# Designing a nanobody against an olive acetyltransferase

The target is a ribosomal alanine acetyltransferase from olive (Olea europaea subsp. europaea).

Target sequence: MANWEIVELHRNSANWPKMLGEIVRIEKKIFPKHESLAKTFEEELRKKNCGLLYSEIGGEIAGYVMYSWPSSLFASITKLAVKENHRRRGHGEALLNAAIQKCRTRNVHRISLHVDPSRSPAMSLYKKLGFQVDSLIDGYYSSDRNAYRMYLDFDMD

Starting nanobody, numbered sequentially along the chain: EVQLVESGGGLVQAGDSLRLSCTASGRTSDRDFMAWFRQAPGKEREFVSVISWRGRMRDYADSVRGRFSISADSAKNTVYLQMNSLKPEDTAVYYCAVWNAFGGGGGPLNGLRKHWGQGTQVTVSS

Predicted complex (target, then binder):
């Protein structure tokens, strides 16, 4: 219980099939179908410009974060998930901090993310780590579900 | 919805210069990143250059570094690509792009979405 760690999922690791399979199962449970990567997770992870980190405790994945760098100038946090029975135990913050650090090694100027404003725990976490609301995006998730676009800036433009 | 309109393409000779323009309208943000990509016949679309609206953040593909210069005029919502010392291998349709979320529908990935203009042809003859 007290020992958990953040691990990078690598395409060439011996545990790739097992860990990807578990992540896909979590994705199916947490996200509605149109927001779920479950069908395309492997395809997306084989792209050169993205990465995934997971938190593992006692052989179980507690959560994961996916990030990308579509440009040399910026990166994005593209997924963040923590299993319900592991929430409020620091996994989300640890995952996000580790992803931010990975993005910083790319020397990007900022990191973007999107979040449903009604997701208060997620909003609190992002603000704690320095993300600021940039804009409200109407219909980002669906016609009736909006998102805040948030940025963590490392440099001023 | 963001709209991007490229202009300034044409037929030039090797060694010539050409300046492309891309004007953005509709849903934009002063924190958007603007870019040029190009696609030669039979090839995949490739990155050329990217810039922030105030111009302090910019980068170039290695193949054009030192020959091309990207700039932005945020008051006109316009980015420019100054292309010097043009070579036949620069022949392509040049596309303006922007990363934002305003025109991208939902989907499984929560990132910025790339939107494209219709492109402008640049042909460099020897």
């Amino acid at each position: 219980m007290a020992n958990w760690e953040i691990v990078e999922l690598h395409r060439n690791s011996a545990n790739w099939p097992k860990m990807l399979g578990e992540i896909v199962r979590i994705e199916k449970k947490i996200f509605p179908k149109h927001e779920s990567l479950a069908k395309t997770f492997e395809e997306e992870l084989r792209k050169k410009n993205c990465g995934l980190l997971y938190s593992e405790i006692g052989g179980e994945i507690a959560g994961y974060v996916m990030y990308s760098w579509p440009s040399s100038l910026f990166a994005s946090i593209t997924k963040l998930a923590v299993k319900e029975n592991h929430r409020r135990r620091g996994h989300g913050e640890a995952l996000l901090n580790a992803a931010i650090q990975k993005c910083r090694t790319r020397n990007v100027h900022r990191i973007s993310l999107h979040v449903d404003p009604s997701r208060s725990p997620a909003m609190s976490l992002y603000k704690k780590l320095g993300f600021q609301v940039d804009s409200l995006i109407d219909g980002y998730y669906s016609s009736d579900r909006n998102a805040y676009r948030m940025y963590l800036d490392f440099d001023m433009d | 919805e963001v709209q991007l309109v490229e202009s300034g393409g044409g037929l030039v000779q090797a060694g010539d210069s050409l300046r492309l323009s891309c004007t953005a309208s509709g849903r934009t943000s002063d924190r958007d990143f603007m870019a040029w990509f190009r696609q030669a016949p039979g090839k995949e679309r490739e990155f050329v250059s990217v810039i922030s609206w105030r111009g302090r953040m910019r980068d170039y593909a290695d193949s054009v570094r030192g020959r091309f210069s990207i700039s932005a005029d945020s008051a006109k919502n316009t980015v420019y690509l100054q292309m010097n010392s043009l070579k036949p291998e620069d022949t392509a349709v040049y596309y303006c792009a922007v990363w934002n979320a305003f025109g991208g529908g939902g989907g499984p990935l929560n990132g910025l979405r790339k939107h494209w203009g219709q492109g402008t042809q640049v042909t460099v003859s020897s």

All structures and binding effects here are computed predictions, not measurements.

1. I51L, in CDR2, is predicted to weaken binding greatly, so the starting design remains the parent sequence. I51 only grazes the target's L73, and the candidate cannot be placed reliably on the target. So small a contact does not explain the loss; isoleucine's branching may matter for the nanobody's own packing.

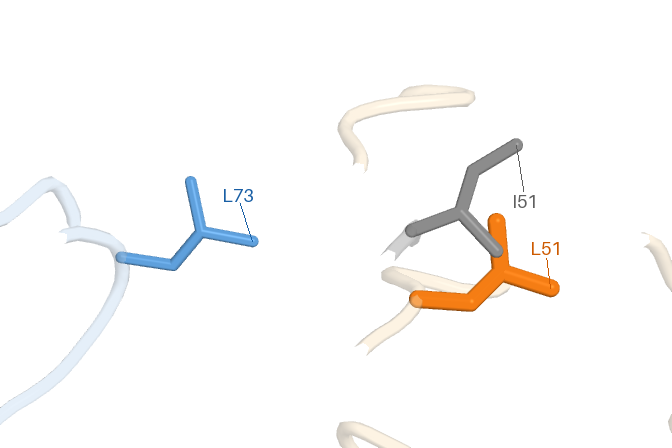
I51L beside target L73, with the old side chain gray, the new one orange and target residues blue. Only one of the repeated predictions is pictured each time, with dashes for its possible hydrogen bonds; the text counts only contacts that most of the models share.

2. With F33L + G106R, predicted binding is sharply reduced. In CDR1, F33 rests against target L73, F74 and R110, while in CDR3 the backbone of G106 hydrogen-bonds to that of target Y140. Leucine gives up a broad aromatic face, and arginine restricts a flexible loop. Either could be responsible, and no dependable pose emerges.

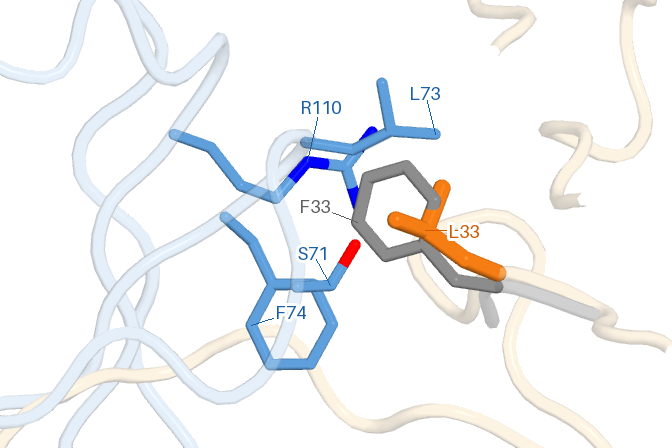
F33L, overlaid on the parent's pose, with target S71, L73, F74 and R110.

3. A101V + P108T, both in CDR3, is predicted to weaken binding substantially. Valine keeps alanine's contacts with target H114 and Y140 but loses I137. P108 lies against target S36 and L37 and makes a backbone hydrogen bond to K79, whereas threonine only brushes them. The binder's G106 also loses its bond to Y140. The loop seems to fit less closely, perhaps for want of proline's rigidity, though the two changes cannot be separated.

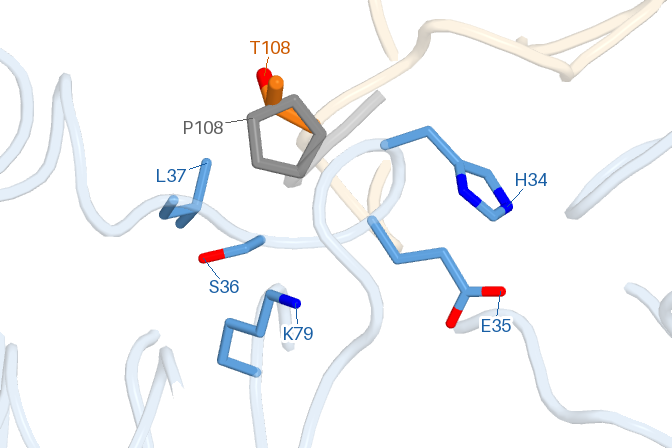
P108T with target H34, E35, S36, L37 and K79.

4. Predicted binding falls steeply with G55S + G107R. G55 in CDR2 lightly touches target D157, and G107 in CDR3 skims H34 and E35. The candidate has no reliable bound structure. One or both glycines may permit turns that larger residues disfavor.

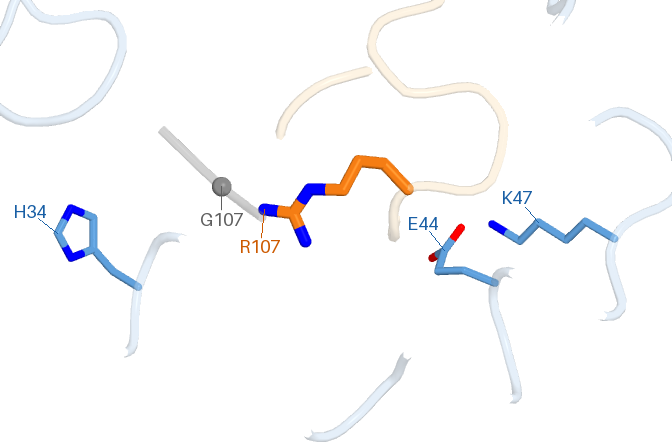
G107R, overlaid on the parent's pose, with target H34, E44 and K47.

5. L109P is predicted to make binding much weaker. This CDR3 leucine nestles against target L37, E44 and M66. Proline has less reach, constrains the backbone and cannot donate a backbone hydrogen bond. Those differences plausibly upset the loop, although the resulting pose is too uncertain to show how.

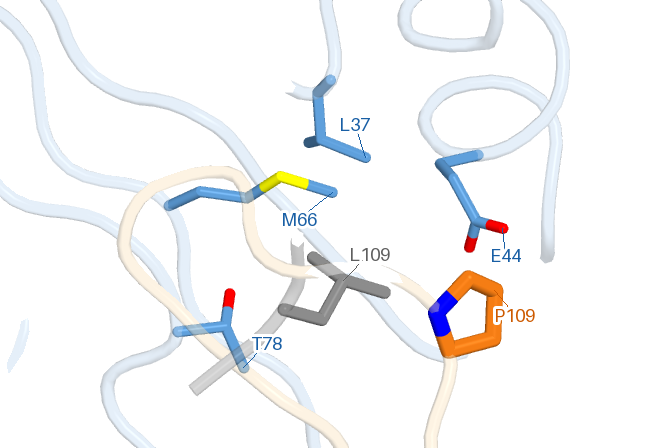
L109P, overlaid on the parent's pose, with target L37, E44, M66 and T78.

6. For F33E + F102W, predicted binding is reduced. E33 gains a hydrogen bond to target S71 and a salt bridge to R110, retaining contact with F74 but not L73. In CDR3, W102 keeps the contact F102 has with target I137 and loses the one with R149. The new polar bonds apparently do not repay the lost packing, but the cost could arise at either position.

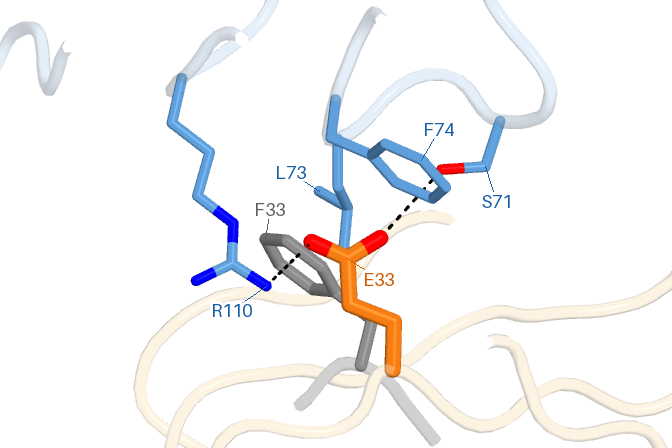
F33E with target S71, L73, F74 and R110.

7. I51Y leaves predicted binding greatly reduced. The original isoleucine hardly meets target L73, and the tyrosine candidate yields no trustworthy pose. Since both leucine and tyrosine fare badly, position 51 may need isoleucine's particular shape to support CDR2.

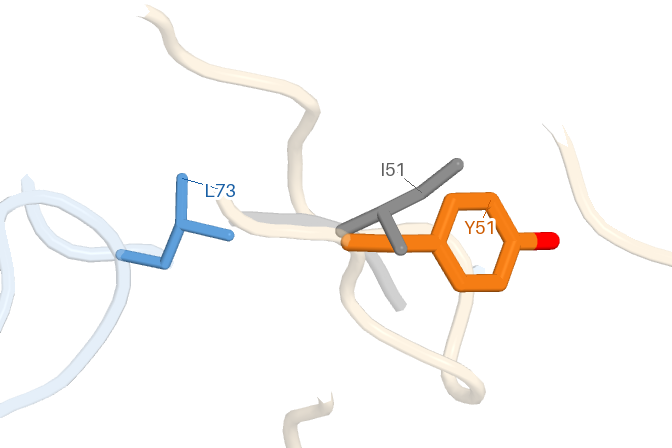
I51Y, overlaid on the parent's pose, with target L73.

8. D32F + R58M is predicted to weaken binding severely. D32 in CDR1 forms a salt bridge with target R149, which phenylalanine cannot reproduce. R58 in CDR2 has only a glancing contact with target L73. The missing charge pair is a plausible cause, but the changes come together and the candidate's placement is uncertain.

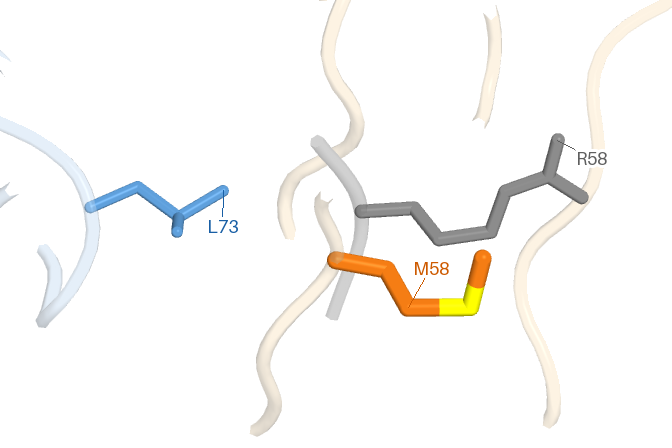
R58M beside target L73.

9. Under W99F, predicted binding drops markedly. This CDR3 tryptophan lies against target P70 and F74, and no convincing complex is modelled with phenylalanine. An aromatic ring alone thus seems insufficient: the larger indole may be needed to cover this nonpolar patch or to brace the loop.

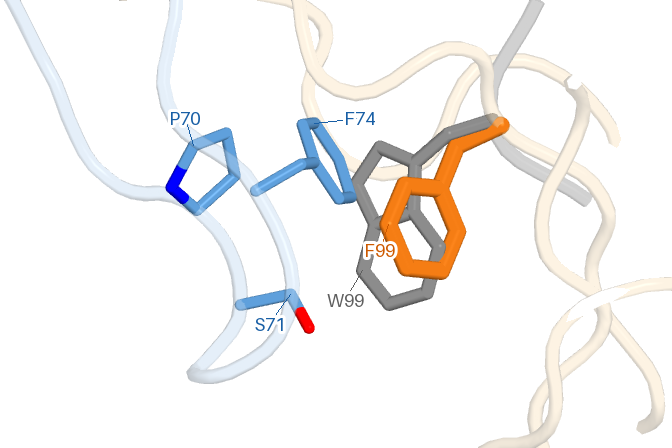
W99F, overlaid on the parent's pose, with target P70, S71 and F74.

10. N100R + G111L, both in CDR3, is predicted to strengthen binding, and this candidate becomes the parent sequence. G111 offers a backbone hydrogen bond to target Y140; leucine instead presses against L37, E44 and T78. N100 scarcely touches target R149, and arginine brings a like charge close to it, which would ordinarily be unfavorable.

Other contacts rearrange. The binder's S29 gains a hydrogen bond to target D134, R31 settles against R110, and the backbone of F102 bonds to Y140. Meanwhile, the binder's A101 loses its packing on H114, F102 its packing on I137, and G106 its bond to Y140. Added nonpolar contact at position 111 is an attractive explanation, but neither change is tested alone.

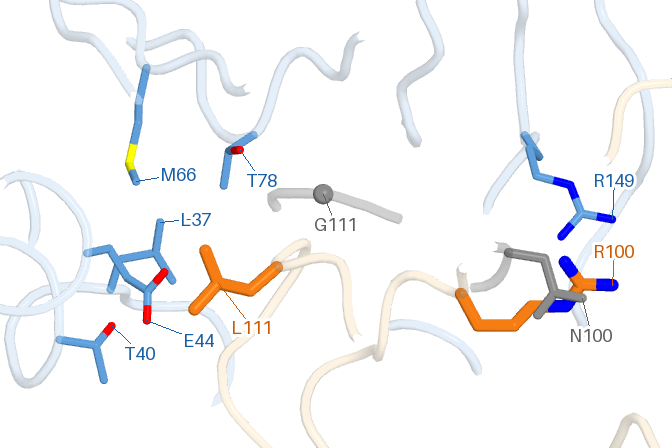
G111L + N100R, with the earlier binder overlaid on the new pose, and target L37, T40, E44, M66, T78 and R149.

11. R27W, in CDR1, is predicted to weaken binding relative to the new parent sequence. Arginine just reaches target I137, while tryptophan finds no lasting contact. The binder also loses F102's backbone hydrogen bond and N110's packing, both with target Y140. A large hydrophobic ring seems to gain nothing here and may indirectly disturb CDR3.

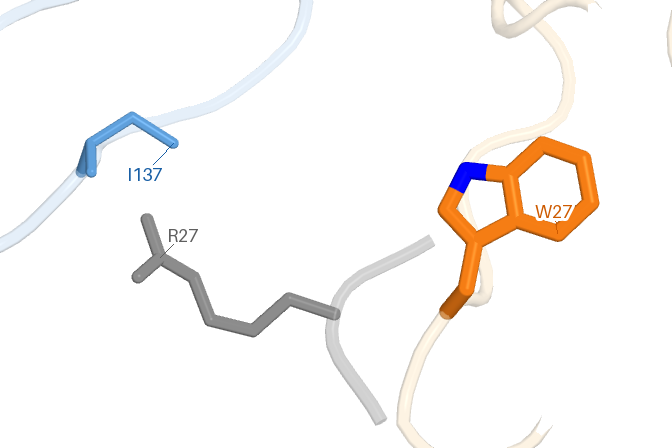
R27W beside target I137.

12. Predicted binding is far weaker with R31S + A101G. R31 in CDR1 forms salt bridges with target D134 and D153, lies against R110 and Y151, and bonds to R110 through its backbone. Serine contacts only target F74. Position 101 touches target Y140 lightly as either alanine or glycine.

The nanobody shifts, and its D30 now meets target H114 and Y140 while D32 pairs with R110. Its S29 and F102 lose their hydrogen bonds to target D134 and Y140, respectively. Removal of the well-connected arginine probably matters most, though a contribution from A101G cannot be excluded.

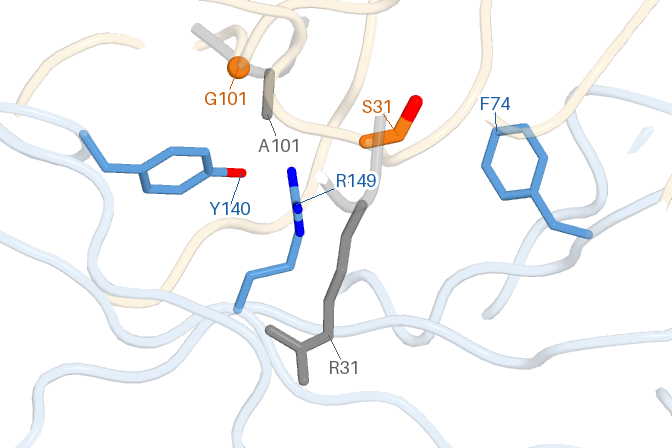
R31S + A101G, with the earlier binder overlaid on the new pose, and target F74, Y140 and R149.

13. With L111V, predicted binding is improved, and the candidate is carried forward as the parent sequence. Leucine contacts target L37, E44 and T78, whereas valine retains only E44. The binder's neighboring N110 also stops packing against target Y140. These losses do not explain the gain, but a compact, branched side chain may fit with less strain or better support the shape of CDR3.

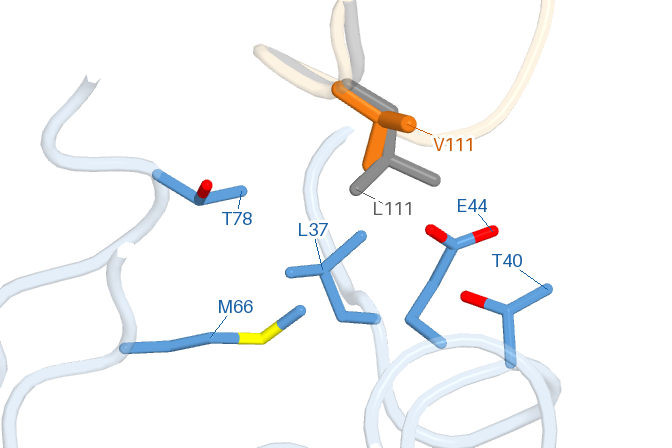
L111V with target L37, T40, E44, M66 and T78.

14. G55Y is predicted to weaken binding drastically. G55 only brushes target D157, but it sits between the binder's R54 and R56, whose backbones both hydrogen-bond to that residue. The candidate has no well-defined pose. Tyrosine may distort this CDR2 turn, a reading consistent with the earlier candidate containing G55S.

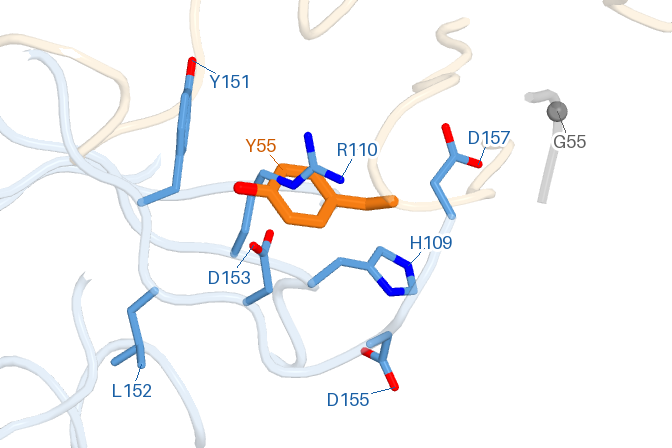
G55Y, overlaid on the parent's pose, with target H109, R110, Y151, L152, D153, D155 and D157.

15. G103Q + G104R brings a large reduction in predicted binding. In the parent's CDR3, G103 skims target Y140 and G104 forms a backbone-to-backbone hydrogen bond with it. Two long side chains may prevent this close approach, but the candidate's position is unresolved and neither change is isolated.

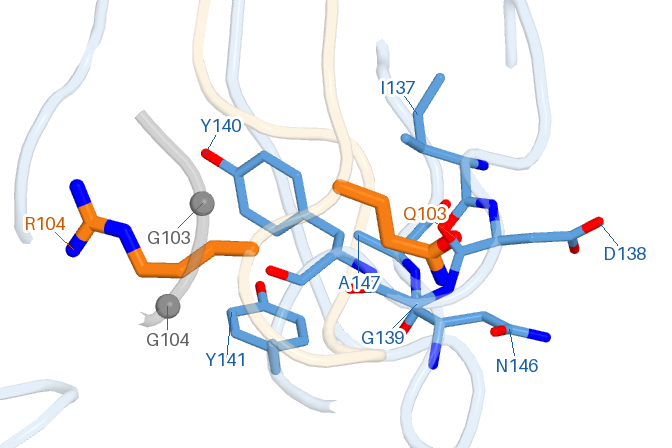
G103Q + G104R, overlaid on the parent's pose, with target I137, D138, G139, Y140, Y141, N146 and A147.

The best design is candidate 13, which differs from the start by N100R + G111V. Its predicted binding is much improved over the starting nanobody, and its interface is modelled with confidence.

Final sequence: EVQLVESGGGLVQAGDSLRLSCTASGRTSDRDFMAWFRQAPGKEREFVSVISWRGRMRDYADSVRGRFSISADSAKNTVYLQMNSLKPEDTAVYYCAVWRAFGGGGGPLNVLRKHWGQGTQVTVSS

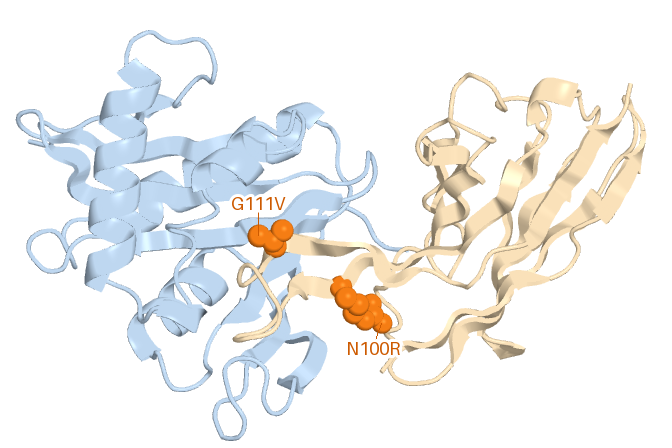
The final complex, with the target pale blue, the binder pale orange and side chains that differ from the start as orange spheres.

The predictions favor a binder that covers the target's nonpolar P70, L73 and F74 patch with aromatic side chains, especially W99 and probably F33, supported by V50, M57 and L112. They also favor arginine at binder position 31, which in the final model pairs with target D153 and lies against D134 and Y151. Polar contacts complete this side of the interface: the binder's S29 bonds to target D134, its D59 to S72, and its S52 and the backbones of R54 and R56 to D157.

In CDR3, the favored arrangement has the backbones of F102 and G104 bonding to target Y140, N110 bonding to T78 and Y140, and L109 resting against E35, Y140 and Y141. Valine is preferred to leucine at position 111, beside target E44. R100 is present in the best design, but its own value is unproven.

The predictions argue against leucine or tyrosine at binder position 51, tryptophan at 27, phenylalanine at 99, proline at 109 and bulk at 55. They also suggest preserving the glycine-rich stretch of CDR3, although that evidence comes only from paired changes.